# Fitting a minibinder to molybdopterin-guanine dinucleotide biosynthesis protein B

A small alanine stands out among the acidic and aromatic side chains on the last helix of the target, molybdopterin-guanine dinucleotide biosynthesis protein B from Thiohalophilus sp. A 64-residue minibinder lies across this helix and nearby loops.

Target sequence: MIEAPCPLLGFVGYSGSGKTTLLTQLIALLRERGYQLGVIKHAHHQFDIDYPGKDSYELRHAGASQMLVASQNRWALITETPLQNHDPQLEELIPKLDCDGLDLILVEGFKHAAYTKLEVYRDVVSHSPLYVDDPQIIALITELPTDIDAGLSLLDINNPPAIADFVEAFIQQNRG

Starting binder: MREELRLLFYDPATRRSEPVIIPAGEEVTARSRRGRAFTYLYRDDRLYLSVDGRPFFPFRARAR

Every structure and binding change here is a computational prediction, not an experimental observation. Each trial alters the binder and is compared with the working design, the best so far.

## Trial 1: p.Phe9Met, p.Arg15Leu, p.Arg36Ser

Q: What happens when the binder's strands lose a ring and two positive charges?

A: The combination is expected to hurt. Arg15's salt bridge to target Asp103 and Arg36's to target Glu168 vanish, and neither uncharged successor holds a contact. Met9 only grazes target Gln172, where Phe9 rests. The binder also shifts, pulling its Tyr10 off Asp103.

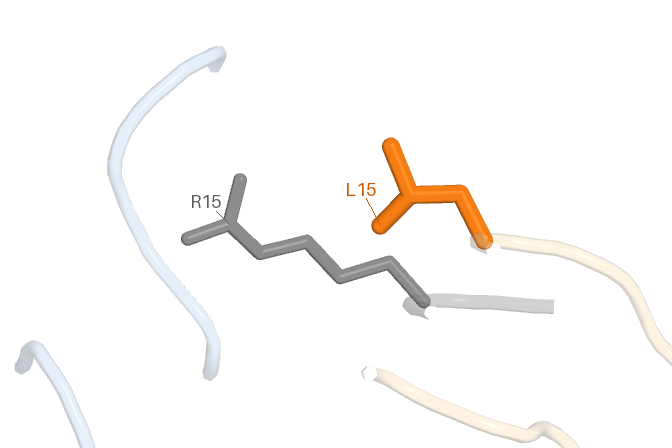
The p.Arg15Leu site, with no target residue near enough to draw; close-ups show old side chains gray, new ones orange and target residues blue. These views use one predicted model apiece and draw its polar contacts as dashes; the text counts only contacts that most of the models share.

## Trial 2: p.Leu8Tyr, p.Arg15Lys, p.Leu49Phe

Q: How do two new rings and a lysine fare on the binder's strands?

A: They score far below the working design. Leu8 normally touches target Gly176, Arg15 pairs with target Asp103, and Leu49 covers that small target alanine, Ala169. The variant cannot be placed reliably, so its contacts are unknown.

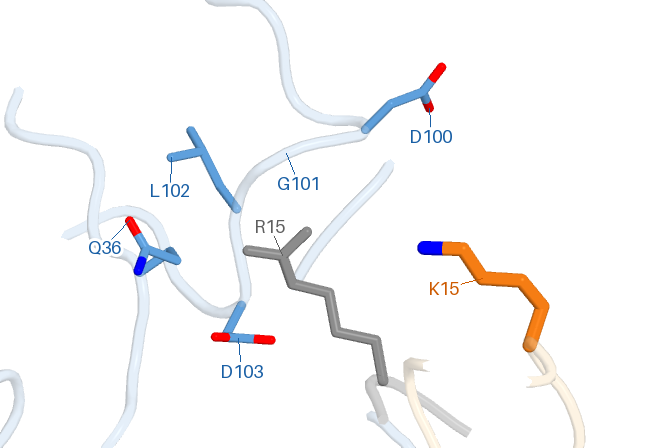
Overlaid on the earlier pose, p.Arg15Lys appears with target Gln36, Gly101 and Asp103.

## Trial 3: p.Arg54Lys

Q: What does exchanging one positive residue for another do in this binder loop?

A: It is predicted to destabilize the complex greatly. Arg54 forms a salt bridge with target Asp165, despite the like charge of target Arg33 nearby. Lysine yields no trustworthy placement, suggesting that arginine's reach or its broad hydrogen-bonding tip matters beyond charge.

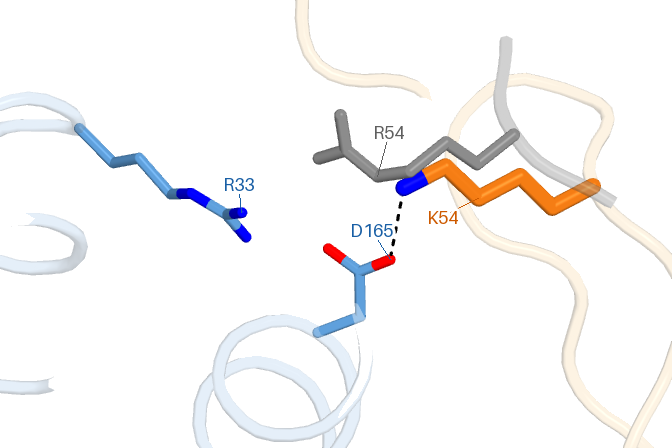
Here p.Arg54Lys is drawn with target Arg33 and Asp165.

## Trial 4: p.Leu8Glu, p.Arg15Lys, p.Arg36Ser

Q: What follows from these polar replacements on three binder strands?

A: The set scores below the working design. Lys15 leaves target Asp103 for Asp100 and the Leu102 backbone. Ser36 hydrogen-bonds to target Glu168, and Glu8's backbone to target Gln172. These bonds may not repay the lost salt bridges, especially as binder Tyr10 also releases Asp103.

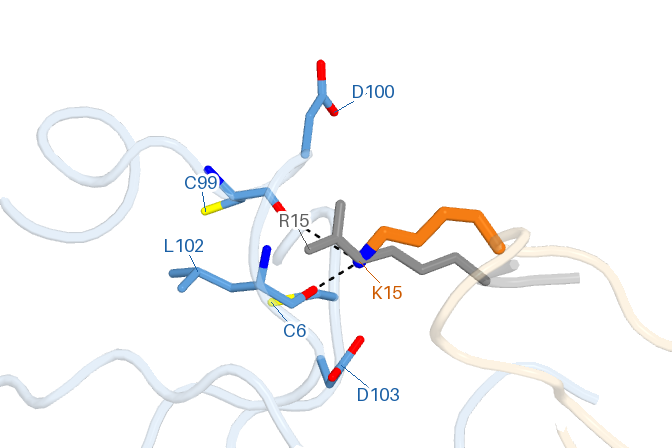
The overlay shows p.Arg15Lys with target Asp100, Leu102 and Asp103.

## Trial 5: p.Pro12Ile, p.Leu49Met, p.Phe59Tyr

Q: What comes of replacing a loop proline and two strand residues facing the helix?

A: The trio is expected to hurt badly. Ile12 extends proline's contact with target Tyr35 to Gly34 and Asp103. Met49 and Tyr59 both keep target Ala169, the former adding Gln172 and the latter Phe166, Phe170 and Gln173. These broader contacts leave the outcome unexplained.

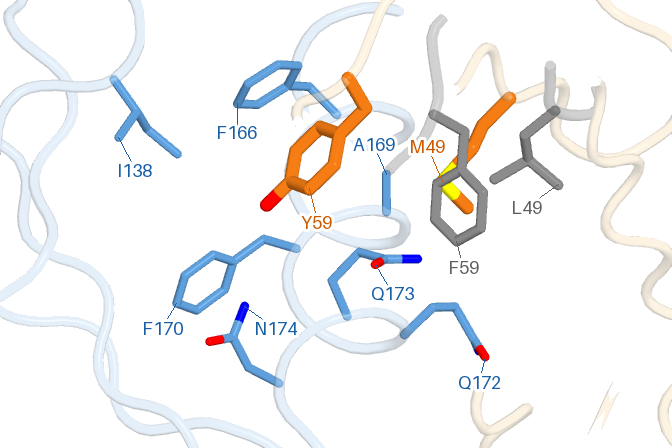
Both p.Phe59Tyr and p.Leu49Met appear with target Phe166, Ala169, Phe170 and Gln172.

## Trial 6: p.Leu8Ala, p.Ala30Leu, p.Phe57Thr

Q: How does the binder respond when two strand residues shrink and another grows?

A: It scores far below the working design. Thr57 gives up the ring's contacts with target Asp165 and Ala169, Ala8 merely brushes target Gln172 and Gly176, and position 30 stays off the interface. The binder settles differently, perhaps because it has lost nonpolar surface.

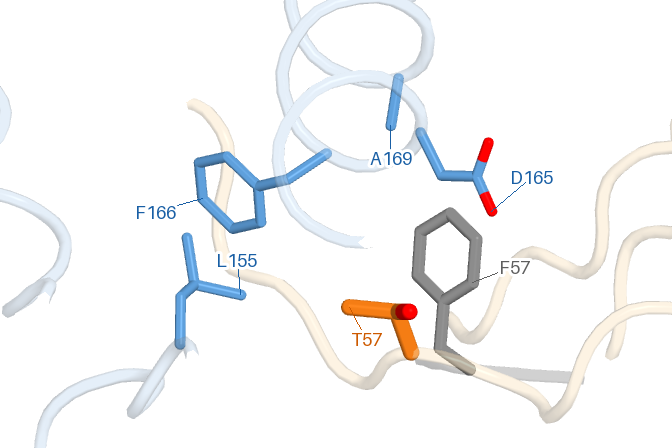
This view places p.Phe57Thr among target Leu155, Asp165, Phe166 and Ala169.

## Trial 7: p.Leu7Ile, p.Phe9Trp, p.Ala24Val

Q: What do nonpolar exchanges in the binder's first strand and a loop bring?

A: They are predicted to destabilize the complex. Trp9 only skims target Gln172, so its larger ring may fit less well than phenylalanine's. Positions 7 and 24 lack lasting target contacts before and after, though effects within the binder remain possible.

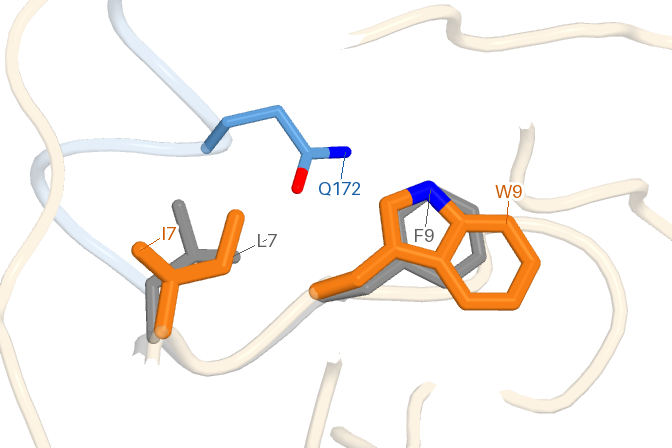
Target Gln172 is drawn with p.Phe9Trp and p.Leu7Ile.

## Trial 8: p.Phe38Tyr, p.Arg54Asn, p.Phe59His

Q: What if two strand rings become more polar and a loop arginine turns neutral?

A: This is expected to hurt severely. The original residues meet target Glu168 (Phe38), Asp165 (Arg54) and Ala169 (Phe59), but the variant's position is too uncertain to read. Asparagine cannot form the Asp165 salt bridge, one plausible cause among several.

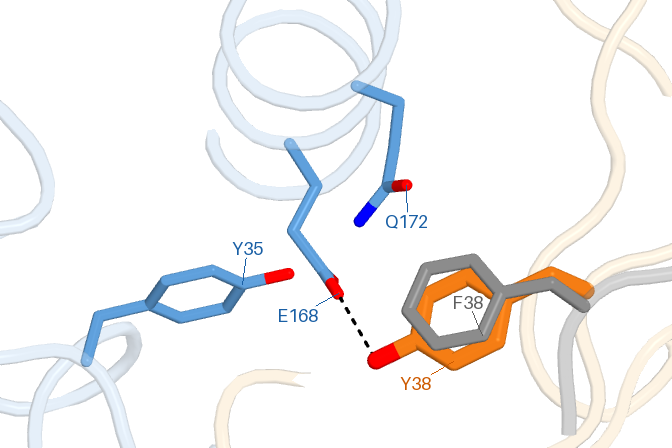
The close-up shows p.Phe38Tyr with target Tyr35, Glu168 and Gln172.

## Trial 9: p.Leu49Ile, p.Asp52Asn, p.Pro58Ala

Q: What results from reshaping two strand residues and neutralizing a loop aspartate?

A: The set is predicted to stabilize the complex and becomes the working design. Ile49 keeps target Ala169 and adds Gln172 and Gln173. Binder Phe38 moves from target Glu168 to Gln172, which binder Tyr40 now hydrogen-bonds. Asn52 makes no lasting contact and Ala58 just brushes target Ser153. Closer packing along the helix may explain the gain, but no replacement is tested alone.

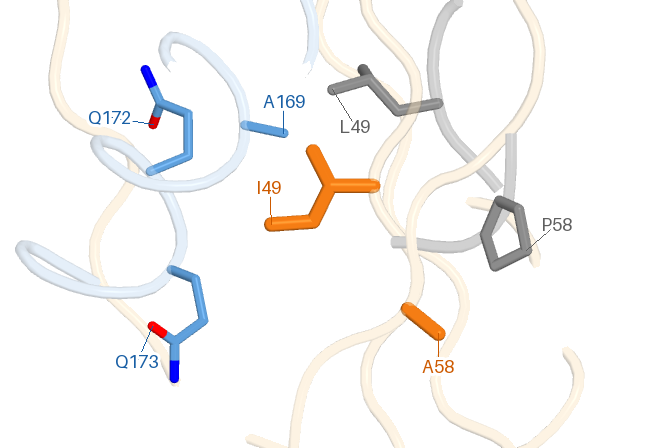
Target Ala169, Gln172 and Gln173 accompany p.Leu49Ile and p.Pro58Ala.

## Trial 10: p.Leu7Thr, p.Glu18Gln, p.Ile22Val

Q: How do these replacements in the binder's first two strands compare?

A: They score above the working design, and all are carried forward. Thr7 drops leucine's recently gained contact with target Gly176, while positions 18 and 22 remain off the interface. Binder Arg64 switches its hydrogen bond from the backbone of target Gly176 to that of Arg175. The contacts offer no clear explanation.

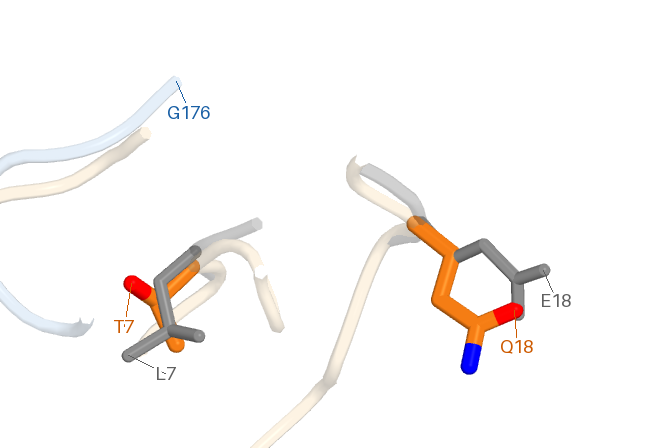
Target Gly176 is shown with p.Leu7Thr and p.Glu18Gln.

## Trial 11: p.Val51Arg

Q: What does a positive charge do on this strand, opposite the helix's acids?

A: It scores about level, so Val51 stays. Arginine keeps valine's contacts with target Asp165 and Glu168 and forms a salt bridge with the latter. It also approaches target Arg33, whose repulsion may cancel the benefit.

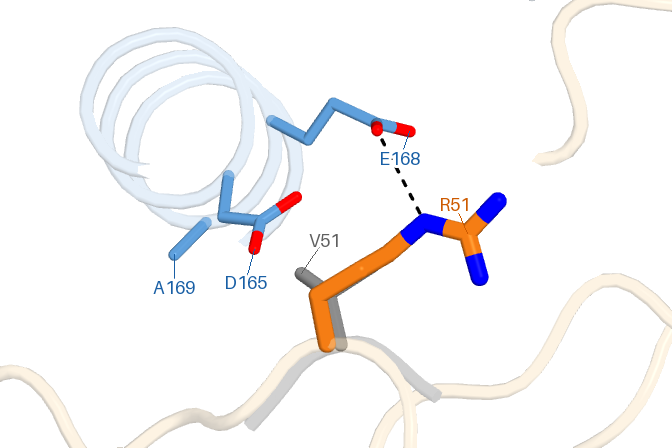
Here p.Val51Arg appears with target Asp165, Glu168 and Ala169.

## Trial 12: p.Phe59Val

Q: What is the effect of a smaller nonpolar residue on the last strand?

A: It is predicted to destabilize the complex strongly. Phe59 by now spans target Phe166, Ala169, Phe170 and Gln173. Valine misses Phe166 and probably covers this largely nonpolar patch less fully. Binder Arg64 also loses its hydrogen bonds to the target backbone.

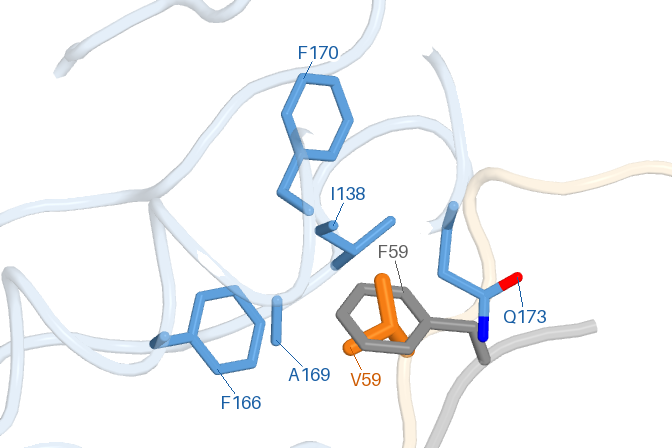
The view shows p.Phe59Val with target Phe166, Ala169, Phe170 and Gln173.

## Trial 13: p.Tyr40Ile

Q: How does an aliphatic side chain compare with tyrosine on the fourth strand?

A: It scores far below the working design. Tyr40 hydrogen-bonds to target Gln172, whereas the shorter, nonpolar isoleucine makes no lasting contact. That bond is likely valuable, although binder Arg64's hydrogen bonds disappear too.

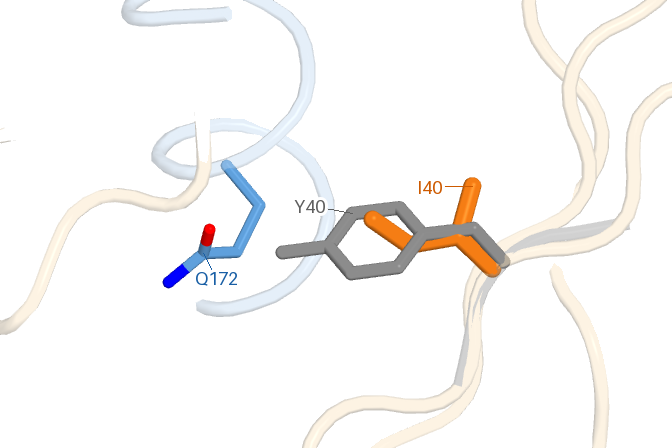
Target Gln172 is drawn with p.Tyr40Ile.

## Trial 14: p.Phe57Ile

Q: What happens when this last-strand ring becomes a branched chain?

A: Little change is expected, and Phe57 is retained. Isoleucine keeps target Asp165 and Phe166 while trading Leu155 for Ala169. An aromatic ring therefore seems optional here.

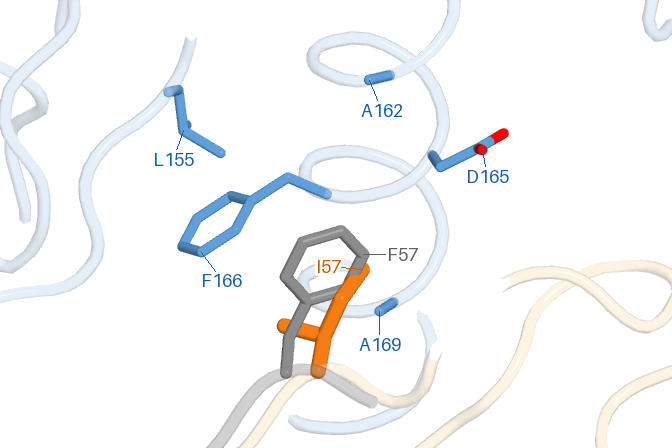
This close-up sets p.Phe57Ile among target Leu155, Asp165, Phe166 and Ala169.

## Trial 15: p.Arg34Lys, p.Val51Ala, p.Arg64Pro

Q: What comes of replacing two loop arginines and trimming a strand valine?

A: Together they are expected to hurt. Pro64 cannot supply arginine's hydrogen bonds to the backbone of target Gln173 and Arg175. Ala51 scarcely reaches target Asp165 and Glu168, and Lys34 loses a faint touch on target Gly34. Any of these losses could contribute.

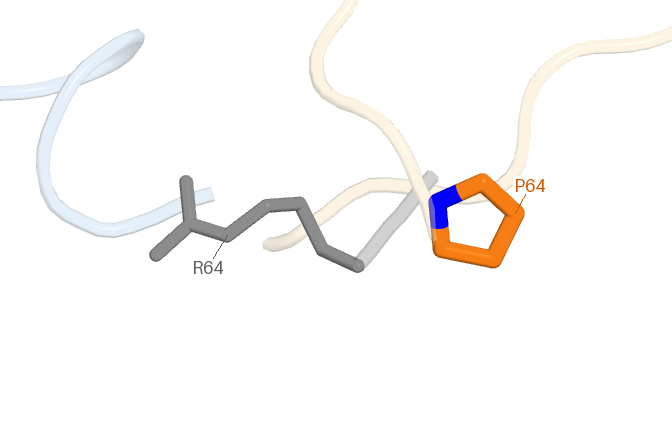
The overlay shows p.Arg64Pro, with no target residue within drawing range.

## Trial 16: p.Leu8Glu

Q: What does this first-strand glutamate do on its own?

A: It scores below the working design. Leu8 lies against Gly176, the target's last residue, whereas glutamate only skims that region. Repulsion from the terminal carboxylate is a possible reason, and binder Arg64's hydrogen bonds are again lost.

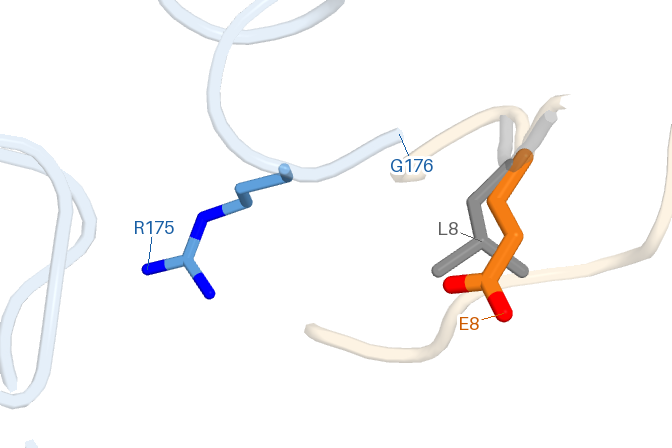
Target Arg175 and Gly176 appear with p.Leu8Glu.

## Trial 17: p.Phe57Met

Q: How does an unbranched nonpolar chain fare at this last-strand position?

A: It is expected to hurt greatly. Methionine trades target Leu155 for Ala169 and keeps Asp165 and Phe166, just as isoleucine does, so those contacts cannot explain the difference. Its flexibility may be costly, and binder Arg64 loses its bond to target Arg175.

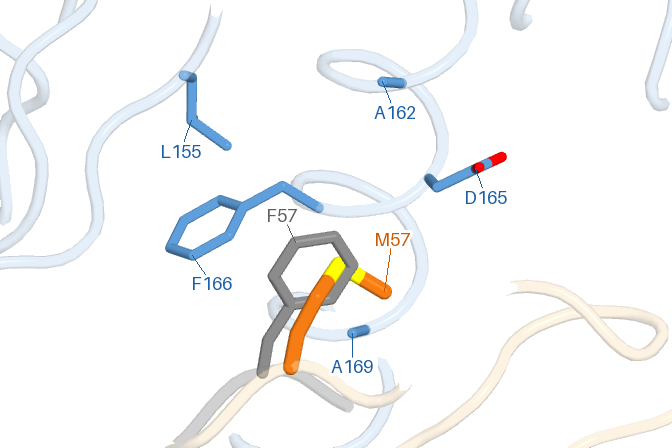
Here p.Phe57Met is shown with target Leu155, Asp165, Phe166 and Ala169.

## Trial 18: p.Pro55Ala

Q: What does removing the loop proline next to binder Arg54 do?

A: It is predicted to stabilize the complex and is kept. Neither residue holds a target contact, so the effect seems indirect. A freer backbone might let the loop settle more comfortably.

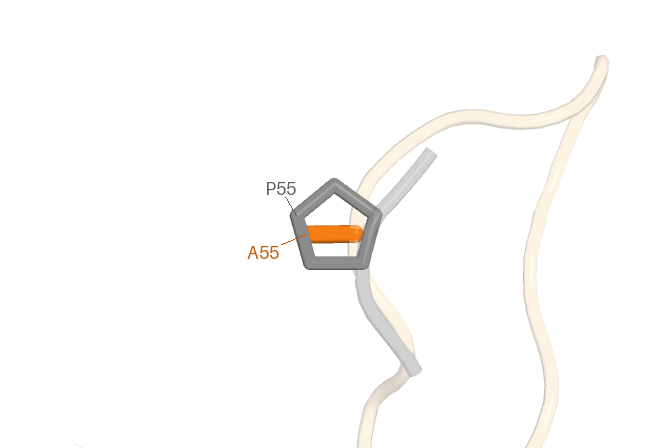
The p.Pro55Ala site is shown, with no target residue close enough to include.

## The resulting design

The best design combines p.Leu7Thr, p.Glu18Gln, p.Ile22Val, p.Leu49Ile, p.Asp52Asn, p.Pro55Ala and p.Pro58Ala. It scores far above the start, with a confidently predicted interface.

Final binder: MREELRTLFYDPATRRSQPVIVPAGEEVTARSRRGRAFTYLYRDDRLYISVNGRAFFAFRARAR

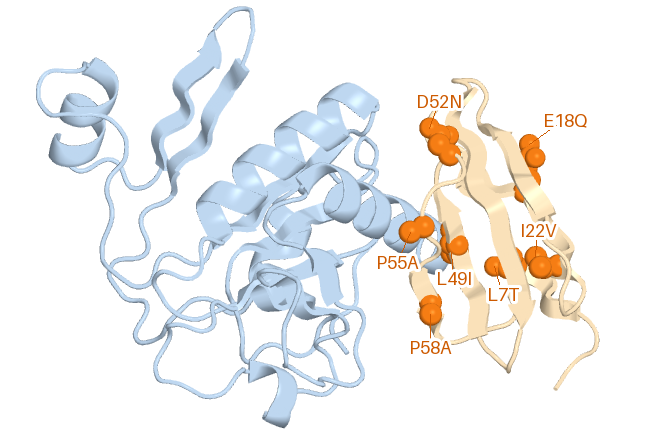
The whole final complex has the target in pale blue, the binder in pale orange and the changed side chains as orange spheres.

## What this target wants

The predictions favor nonpolar cover around target Phe166, Ala169 and Phe170, supplied by binder Ile49, Phe59 and either phenylalanine or isoleucine at 57. They also favor binder Tyr40 for bonding to target Gln172, and Leu8 against the target's end.

Around this patch, the favored designs pair binder Arg54 with target Asp165, Arg36 with Glu168, and Arg15 and Tyr10 with Asp103, while Arg64 bonds to the target backbone. Only Arg54 among these is tested alone. Away from the interface, alanine is preferred to proline at binder position 55.

In the binder, the predictions argue against lysine at 54, valine at 59, isoleucine at 40, methionine at 57 and glutamate at 8. Extra contacts or an added salt bridge do not by themselves ensure better predicted binding.